Designing a minibinder for ribosomal protein uL24

The target is uL24, a protein of the large ribosomal subunit, here from Pseudomonadota.

Target sequence: MKRIKSGDEVIVIAGKSKGHIGKVLRVIDDAVVVEGGNLIKKHIKPNPQKPENKGGIIAREAPLHVSNVAHYNPVTKKADKVGFKYLESNGVSKKVRYYKSNNEIIDRI

Starting sequence of the 90-residue binder: GEEDEGDSPEVKKFKKELKKILKKYEKKVDKLKKEGFSEKKVENLKKEIRKLYREKKKEIKKEENPRDMMDVRLMARFEIVELIEEFEAQ

The predicted pose of the binder on its target:
Amino acid sequence: MKRIKSGDEVIVIAGKSKGHIGKVLRVIDDAVVVEGGNLIKKHIKPNPQKPENKGGIIAREAPLHVSNVAHYNPVTKKADKVGFKYLESNGVSKKVRYYKSNNEIIDRI
Amino acid sequence: GEEDEGDSPEVKKFKKELKKILKKYEKKVDKLKKEGFSEKKVENLKKEIRKLYREKKKEIKKEENPRDMMDVRLMARFEIVELIEEFEAQ
């Protein structure tokens, strides 16, 4: 089970965007893209083989290394660690993530 | 050949990681031929990805800190995925 998933609320704990809180838009291996975080400008050159790509400057979220983000606990308003445990309901055991600071379950159902 | 004389161990490590990323996504792009995409267009996409790889390799060599080298690697992966997604959306 992955520690960080798309849709998670995270806080950036290192780098230029330290302190930014936002939703994970996507995870690509060890790269995490956080909404509104680590914004950069990219120069896109025109490609003669792709005339529809006229180039220019765009702004977008740059990826962050997964070690530079932590779960953001909305109750404690701090970065938090995640634990894993099993919840049993109706004889079915399901592995869920929880905030270690206050034992609140992150995963629903 | 691929390794420049005087590269630090960190530069060598991240250049090797970039090469693994290139190899992974070239394989993924080749599979697009089986999905009905034009072979000529797929080859052009591969050329764009190889160009991006070469640019990122130069950026890694300019960096002094492993953290900045890691940022270049993360950007390379992200930009390659973006190129492929743009190609698939045509």

The site on uL24 spans strands and loops. It offers nonpolar surface at Ile28, Ala31, Val33, Ala62, Pro63 and Leu64, with His65 alongside, as well as negative charges at Asp29 and Asp30 and positive charges at Arg26 and Arg60.

The starting binder meets this site mainly through helix 3, which carries its contacting residues from Met70 to Glu85, while Lys24 reaches in from helix 1. Each variant is made from and compared with the reference, the best design so far. All structures and outcomes described here are computed predictions that have not been checked in the laboratory.

1. The replacements E48D, R77I and E79W together give a predicted gain. Binder Arg77 forms salt bridges with target Asp29 and Asp30; isoleucine gives these up but still rests against target Ile28. The new Trp79 reaches target Lys42, while binder position 48, on helix 2, makes no lasting contact in either form. Elsewhere, binder Tyr25 gains a hydrogen bond to target Asp29, and binder Leu74 loses touch with target Asp30. No single replacement can yet take the credit, and all three enter the reference.

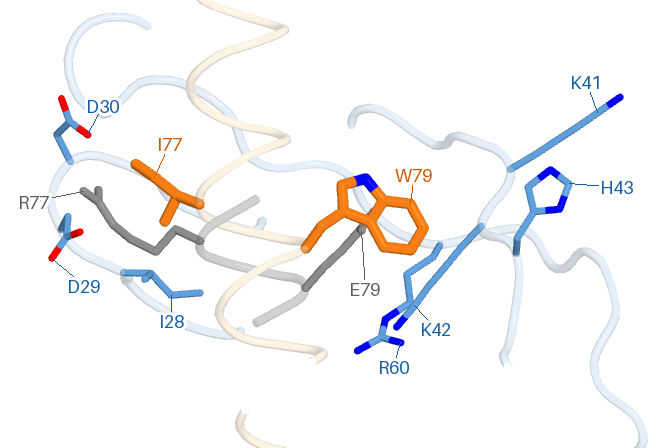
R77I and E79W near target Ile28, Asp29, Asp30 and Lys42, with old side chains in gray, new ones in orange and target residues in blue. Each close-up shows one of several predicted models, with close polar atoms joined by dashes; a bond that most other predictions lack is treated as absent in the text.

2. E85D leaves predicted affinity about the same. Aspartate is one methylene shorter than glutamate, yet it keeps the salt bridge to target Arg26, which suggests some tolerance in reach. The reference retains Glu85.

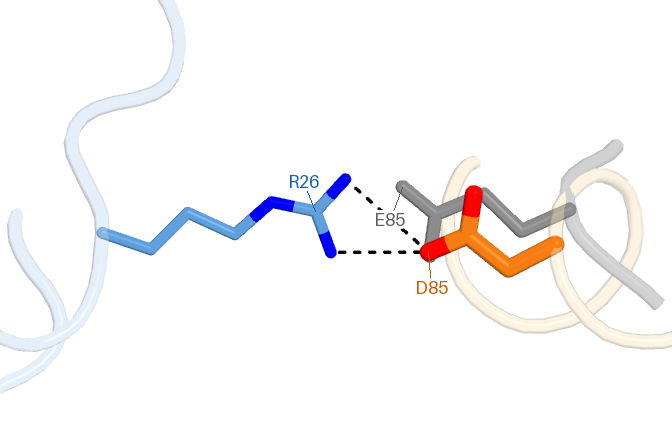
E85D beside target Arg26.

3. E85A is expected to reduce affinity. Alanine has neither the charge nor the length to engage target Arg26, and the contact disappears. Set beside the aspartate result, this points to the carboxylate as the useful feature.

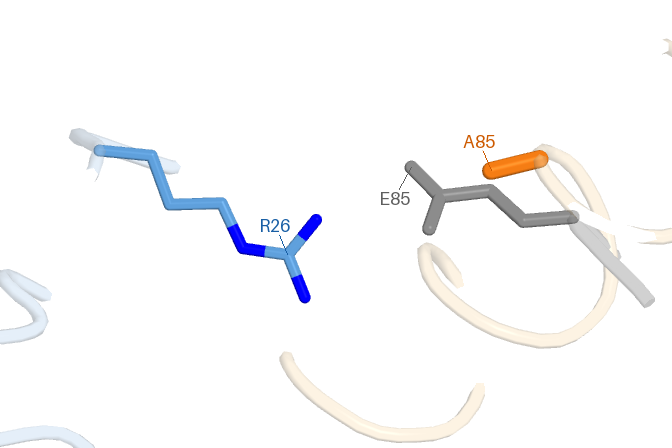
E85A with target Arg26.

4. W79E, which restores the starting residue, brings a predicted gain. The contact with target Lys42 goes, and glutamate finds no stable partner, but binder Ile77 now touches target Asp29 and binder Phe78 meets target Ile28. Removing the bulky ring may let the helix settle better. This becomes the reference, carrying only E48D and R77I. Of those two, R77I is the likelier source of benefit because it lies at the interface, though neither is tested alone.

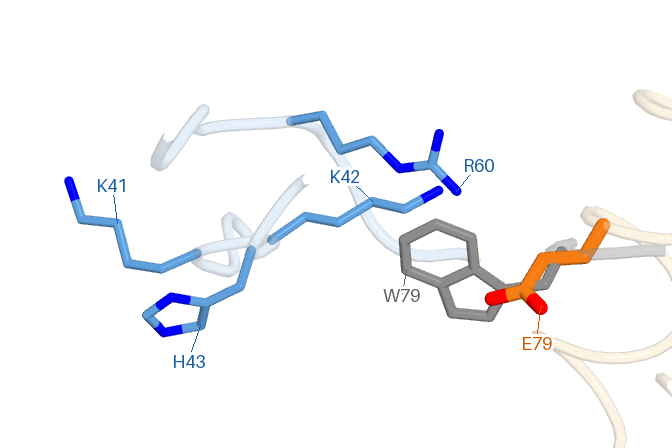
W79E near target Lys42 and Arg60.

5. Combining M75P, I77M and F78W produces a large predicted loss. In the reference, binder Met75 lies against target Pro63, binder Ile77 against target Ile28 and Asp29, and binder Phe78 against target Arg26, Ile28 and Val33. The variant cannot be placed reliably, so its contacts are unknown. Proline may distort the helix and tryptophan may crowd the interface, but their effects cannot be separated.

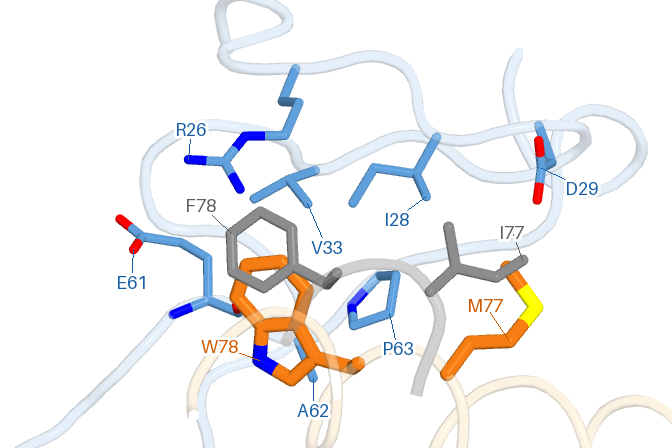
F78W and I77M with target Ile28, Asp29, Val33 and Pro63.

6. With E85I, affinity is expected to fall. Isoleucine only grazes target Arg26, and binder Ile77 loses its contact with target Asp29. A nonpolar side chain larger than alanine apparently still cannot stand in for the salt bridge.

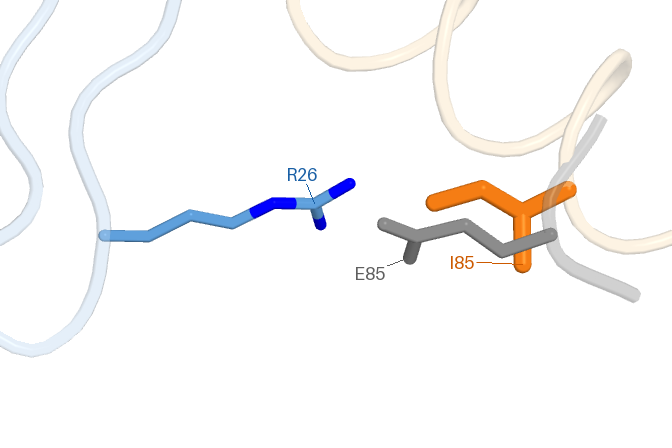
E85I next to target Arg26.

7. K24R, R73M and I77D are together expected to reduce affinity sharply. Binder Lys24 and Arg73 normally pair with target Asp29 and Asp30, respectively, and binder Ile77 covers target Ile28 and Asp29. No dependable bound structure emerges. Removing a positive charge and adding a negative one beside this acidic loop plausibly creates repulsion.

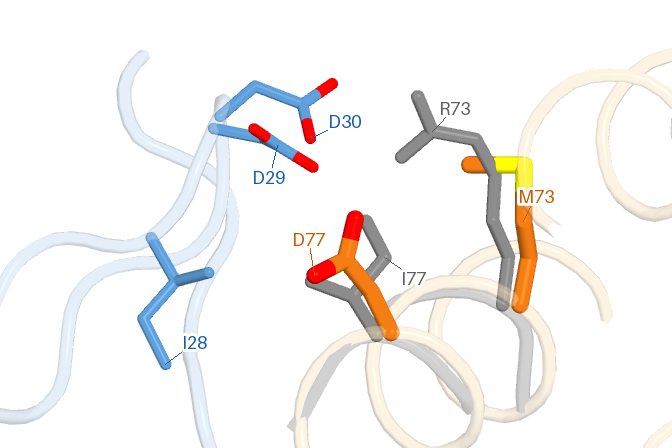
I77D and R73M, overlaid on the reference pose, with target Ile28, Asp29 and Asp30.

8. E79N makes no appreciable difference to predicted affinity. Neither glutamate nor asparagine holds a persistent target contact, so the charge here seems dispensable. Glu79 stays in the reference.

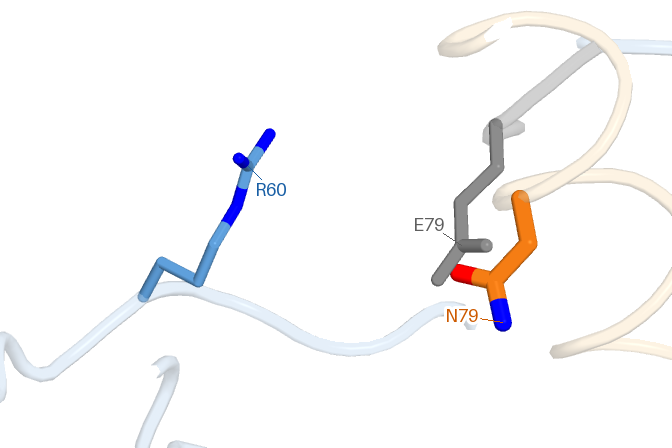
E79N with target Arg60.

9. A large predicted loss follows from M70W, L74M and E82L. In the reference, binder Met70 leans on target His65, binder Leu74 fits against target Ala31 and Pro63 through His65, and binder Glu82 pairs with target Arg60. Leucine cannot preserve that salt bridge, and the other replacements may fit the loop poorly. With the variant's placement uncertain, the cause remains open.

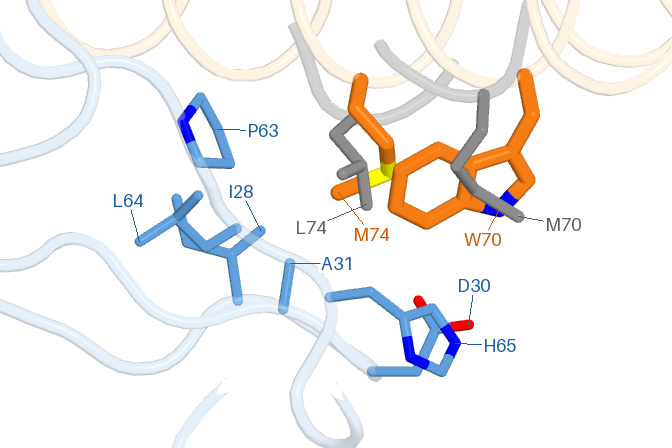
L74M and M70W near target Ala31, Pro63, Leu64 and His65.

10. V81M gives a predicted loss. Methionine contacts target Ile28 just as valine does, but binder Ile77, one helical turn away, no longer touches target Asp29. The longer side chain may disturb its neighbor's fit without finding a new partner of its own.

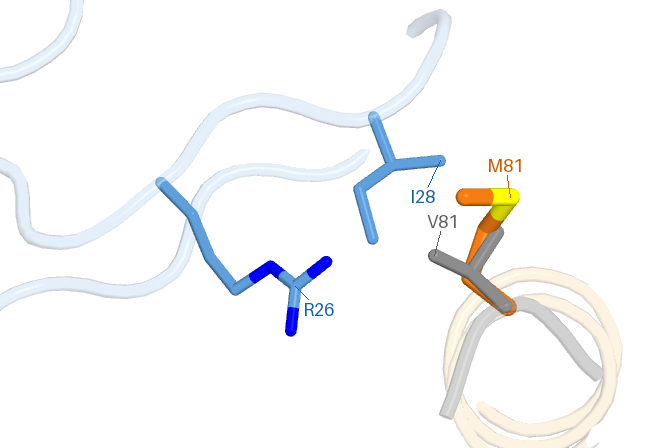
V81M beside target Arg26 and Ile28.

11. E79P is expected to reduce affinity greatly. Binder Glu79 has no regular target contact to lose, so contacts do not explain why the variant lacks a reliable binding mode. The likely cause is the backbone: proline has no amide hydrogen for helical hydrogen bonding and can kink the helix that presents most of the interface.

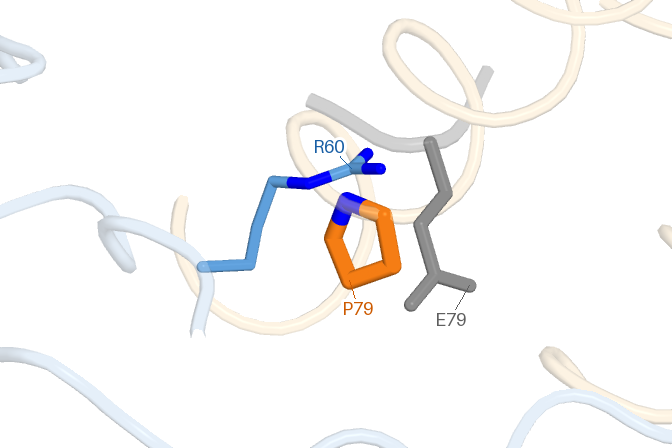
E79P with target Arg60.

12. Together, K24D, L74W and F78W cause a large predicted loss. Aspartate replaces the lysine that pairs with target Asp29, and two bulky rings replace side chains that fit against the target's nonpolar surface. Charge repulsion and crowding are both reasonable guesses, but the modelled complex is too uncertain to distinguish them.

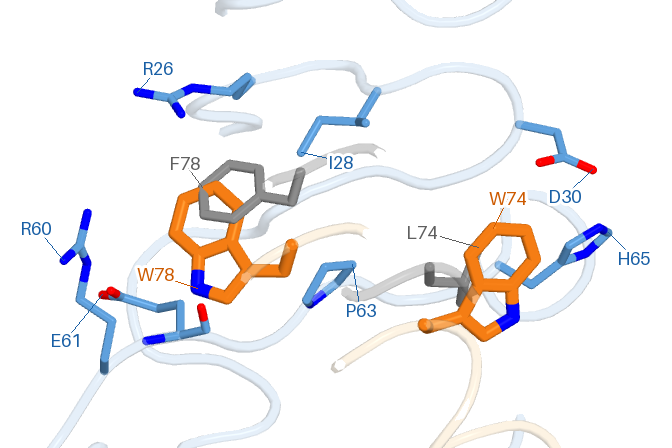
F78W and L74W with target Arg26, Ile28, Pro63 and His65.

13. L74S is predicted to be roughly neutral. Serine keeps the contact with target Pro63, gives up leucine's packing against target Ala31, Leu64 and His65, and hydrogen bonds to the backbone of that histidine. Meanwhile, binder Arg67 gains a contact with target Ala14 and a hydrogen bond to target Asn68, and binder Phe78 reaches target Ala31. These additions may offset the lost packing. The reference keeps Leu74.

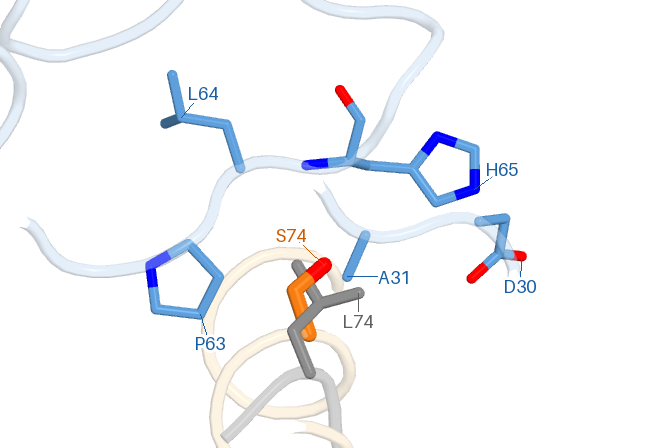
L74S near target Ala31, Pro63, Leu64 and His65.

14. F78L is expected to enhance affinity. Phenylalanine lies against target Arg26, Ile28 and Val33, whereas leucine sits against target Val33 and Pro63. The smaller, branched side chain presumably matches this nonpolar patch better than a flat ring does. Leu78 joins the reference.

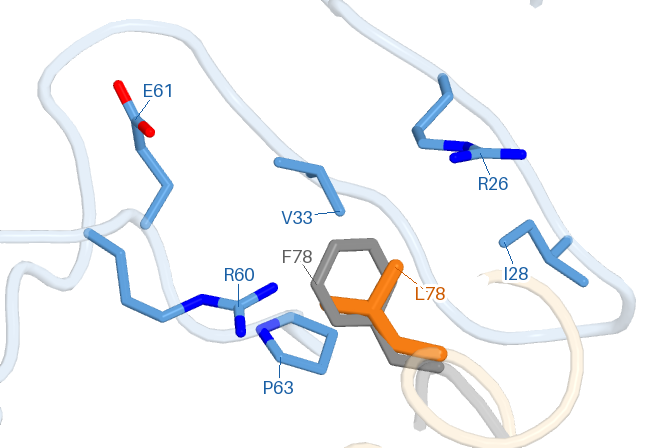
F78L with target Arg26, Ile28, Val33 and Pro63.

15. E85R results in a predicted loss. The salt bridge to target Arg26 gives way to two positive charges close together, and binder Leu74 loses a contact with target Asp30 that the reference has regained. Of the single replacements at binder position 85, only aspartate holds level, supporting a preference for negative charge.

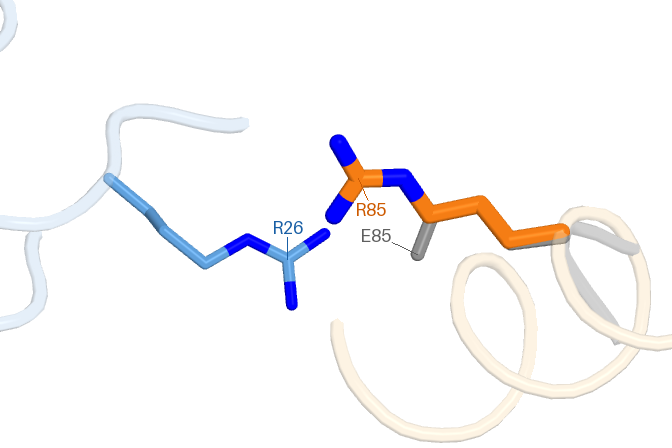
E85R beside target Arg26, with the reference binder overlaid on the variant's pose.

16. For K24N, E82Y and E85W, the predicted loss is large. The original side chains form salt bridges with target Asp29, Arg60 and Arg26, respectively, and all the replacements are uncharged. No trustworthy arrangement of the complex is found. Lost charge pairing is a likely reason, although the added aromatic bulk may contribute.

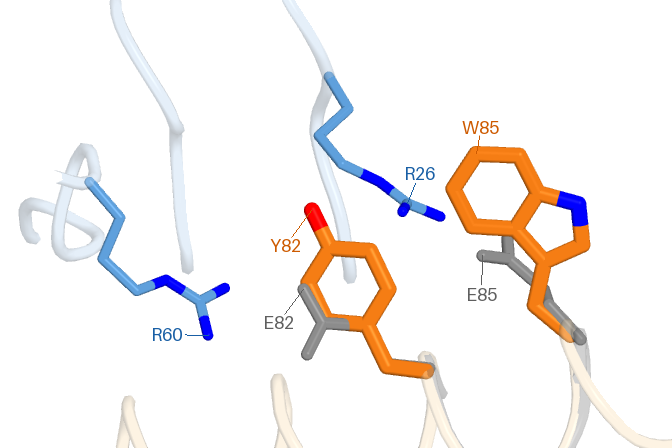
E82Y and E85W, overlaid on the reference pose, with target Arg26 and Arg60.

17. L74N, I77A and L78Y are jointly expected to reduce affinity substantially. The original residues form a hydrophobic stripe on helix 3 whose target partners include Ile28, Ala31, Val33 and Pro63. The variant's position on the target is unresolved. Since serine is tolerated at binder position 74, losing that leucine need not be the cause; making the stripe more polar while reshaping it may be too much at once.

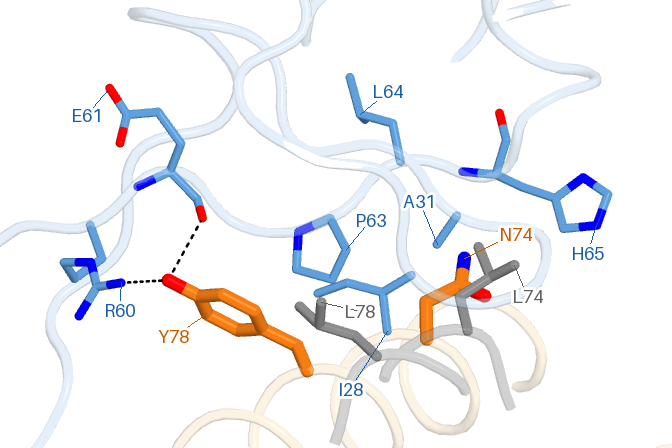
L78Y and L74N near target Ile28, Ala31, Pro63 and His65.

The best design is variant 14, which carries E48D, R77I and F78L and shows a large predicted gain over the start. Its interface is modelled with confidence.

Final sequence: GEEDEGDSPEVKKFKKELKKILKKYEKKVDKLKKEGFSEKKVENLKKDIRKLYREKKKEIKKEENPRDMMDVRLMAILEIVELIEEFEAQ

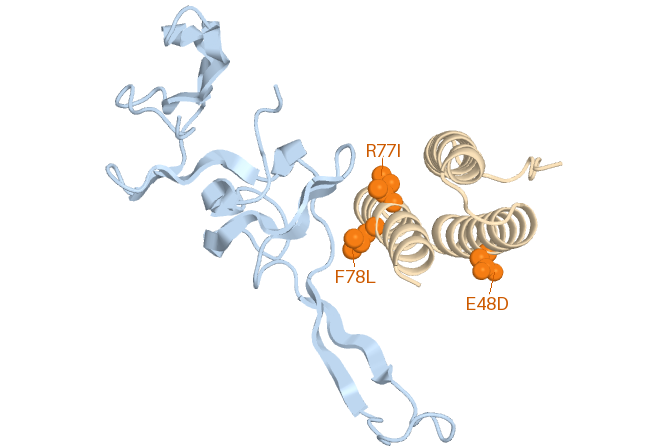
The final complex, with the target in pale blue, the binder in pale orange and the side chains changed by E48D, R77I and F78L as orange spheres.

Against this target, the predictions favor an unbroken helix with a nonpolar face of moderately sized side chains. Binder Ile77 and Val81 cover target Ile28, and binder Leu78, preferred over phenylalanine, meets target Val33 and Pro63. Binder Met70, Leu74 and Met75 line the target loop from Ala62 to His65, although a hydrogen-bonding serine does about as well as that leucine.

Around this face, the favored design pairs opposite charges. The clearest case is glutamate or aspartate at binder position 85, facing target Arg26. Binder Lys24, Arg73 and Glu82 pair with target Asp29, Asp30 and Arg60, respectively, though their importance is inferred only from combined replacements. Binder Tyr25 adds a hydrogen bond to target Asp29, and binder position 79 does best with a polar residue that need not touch the target.

In the binder, the predictions disfavor proline within helix 3, tryptophan at 79, methionine at 81 and loss of the acid at 85. With less certainty, they also argue against tryptophan at 70, 74 or 78 and against acidic residues facing the target's Asp29 and Asp30.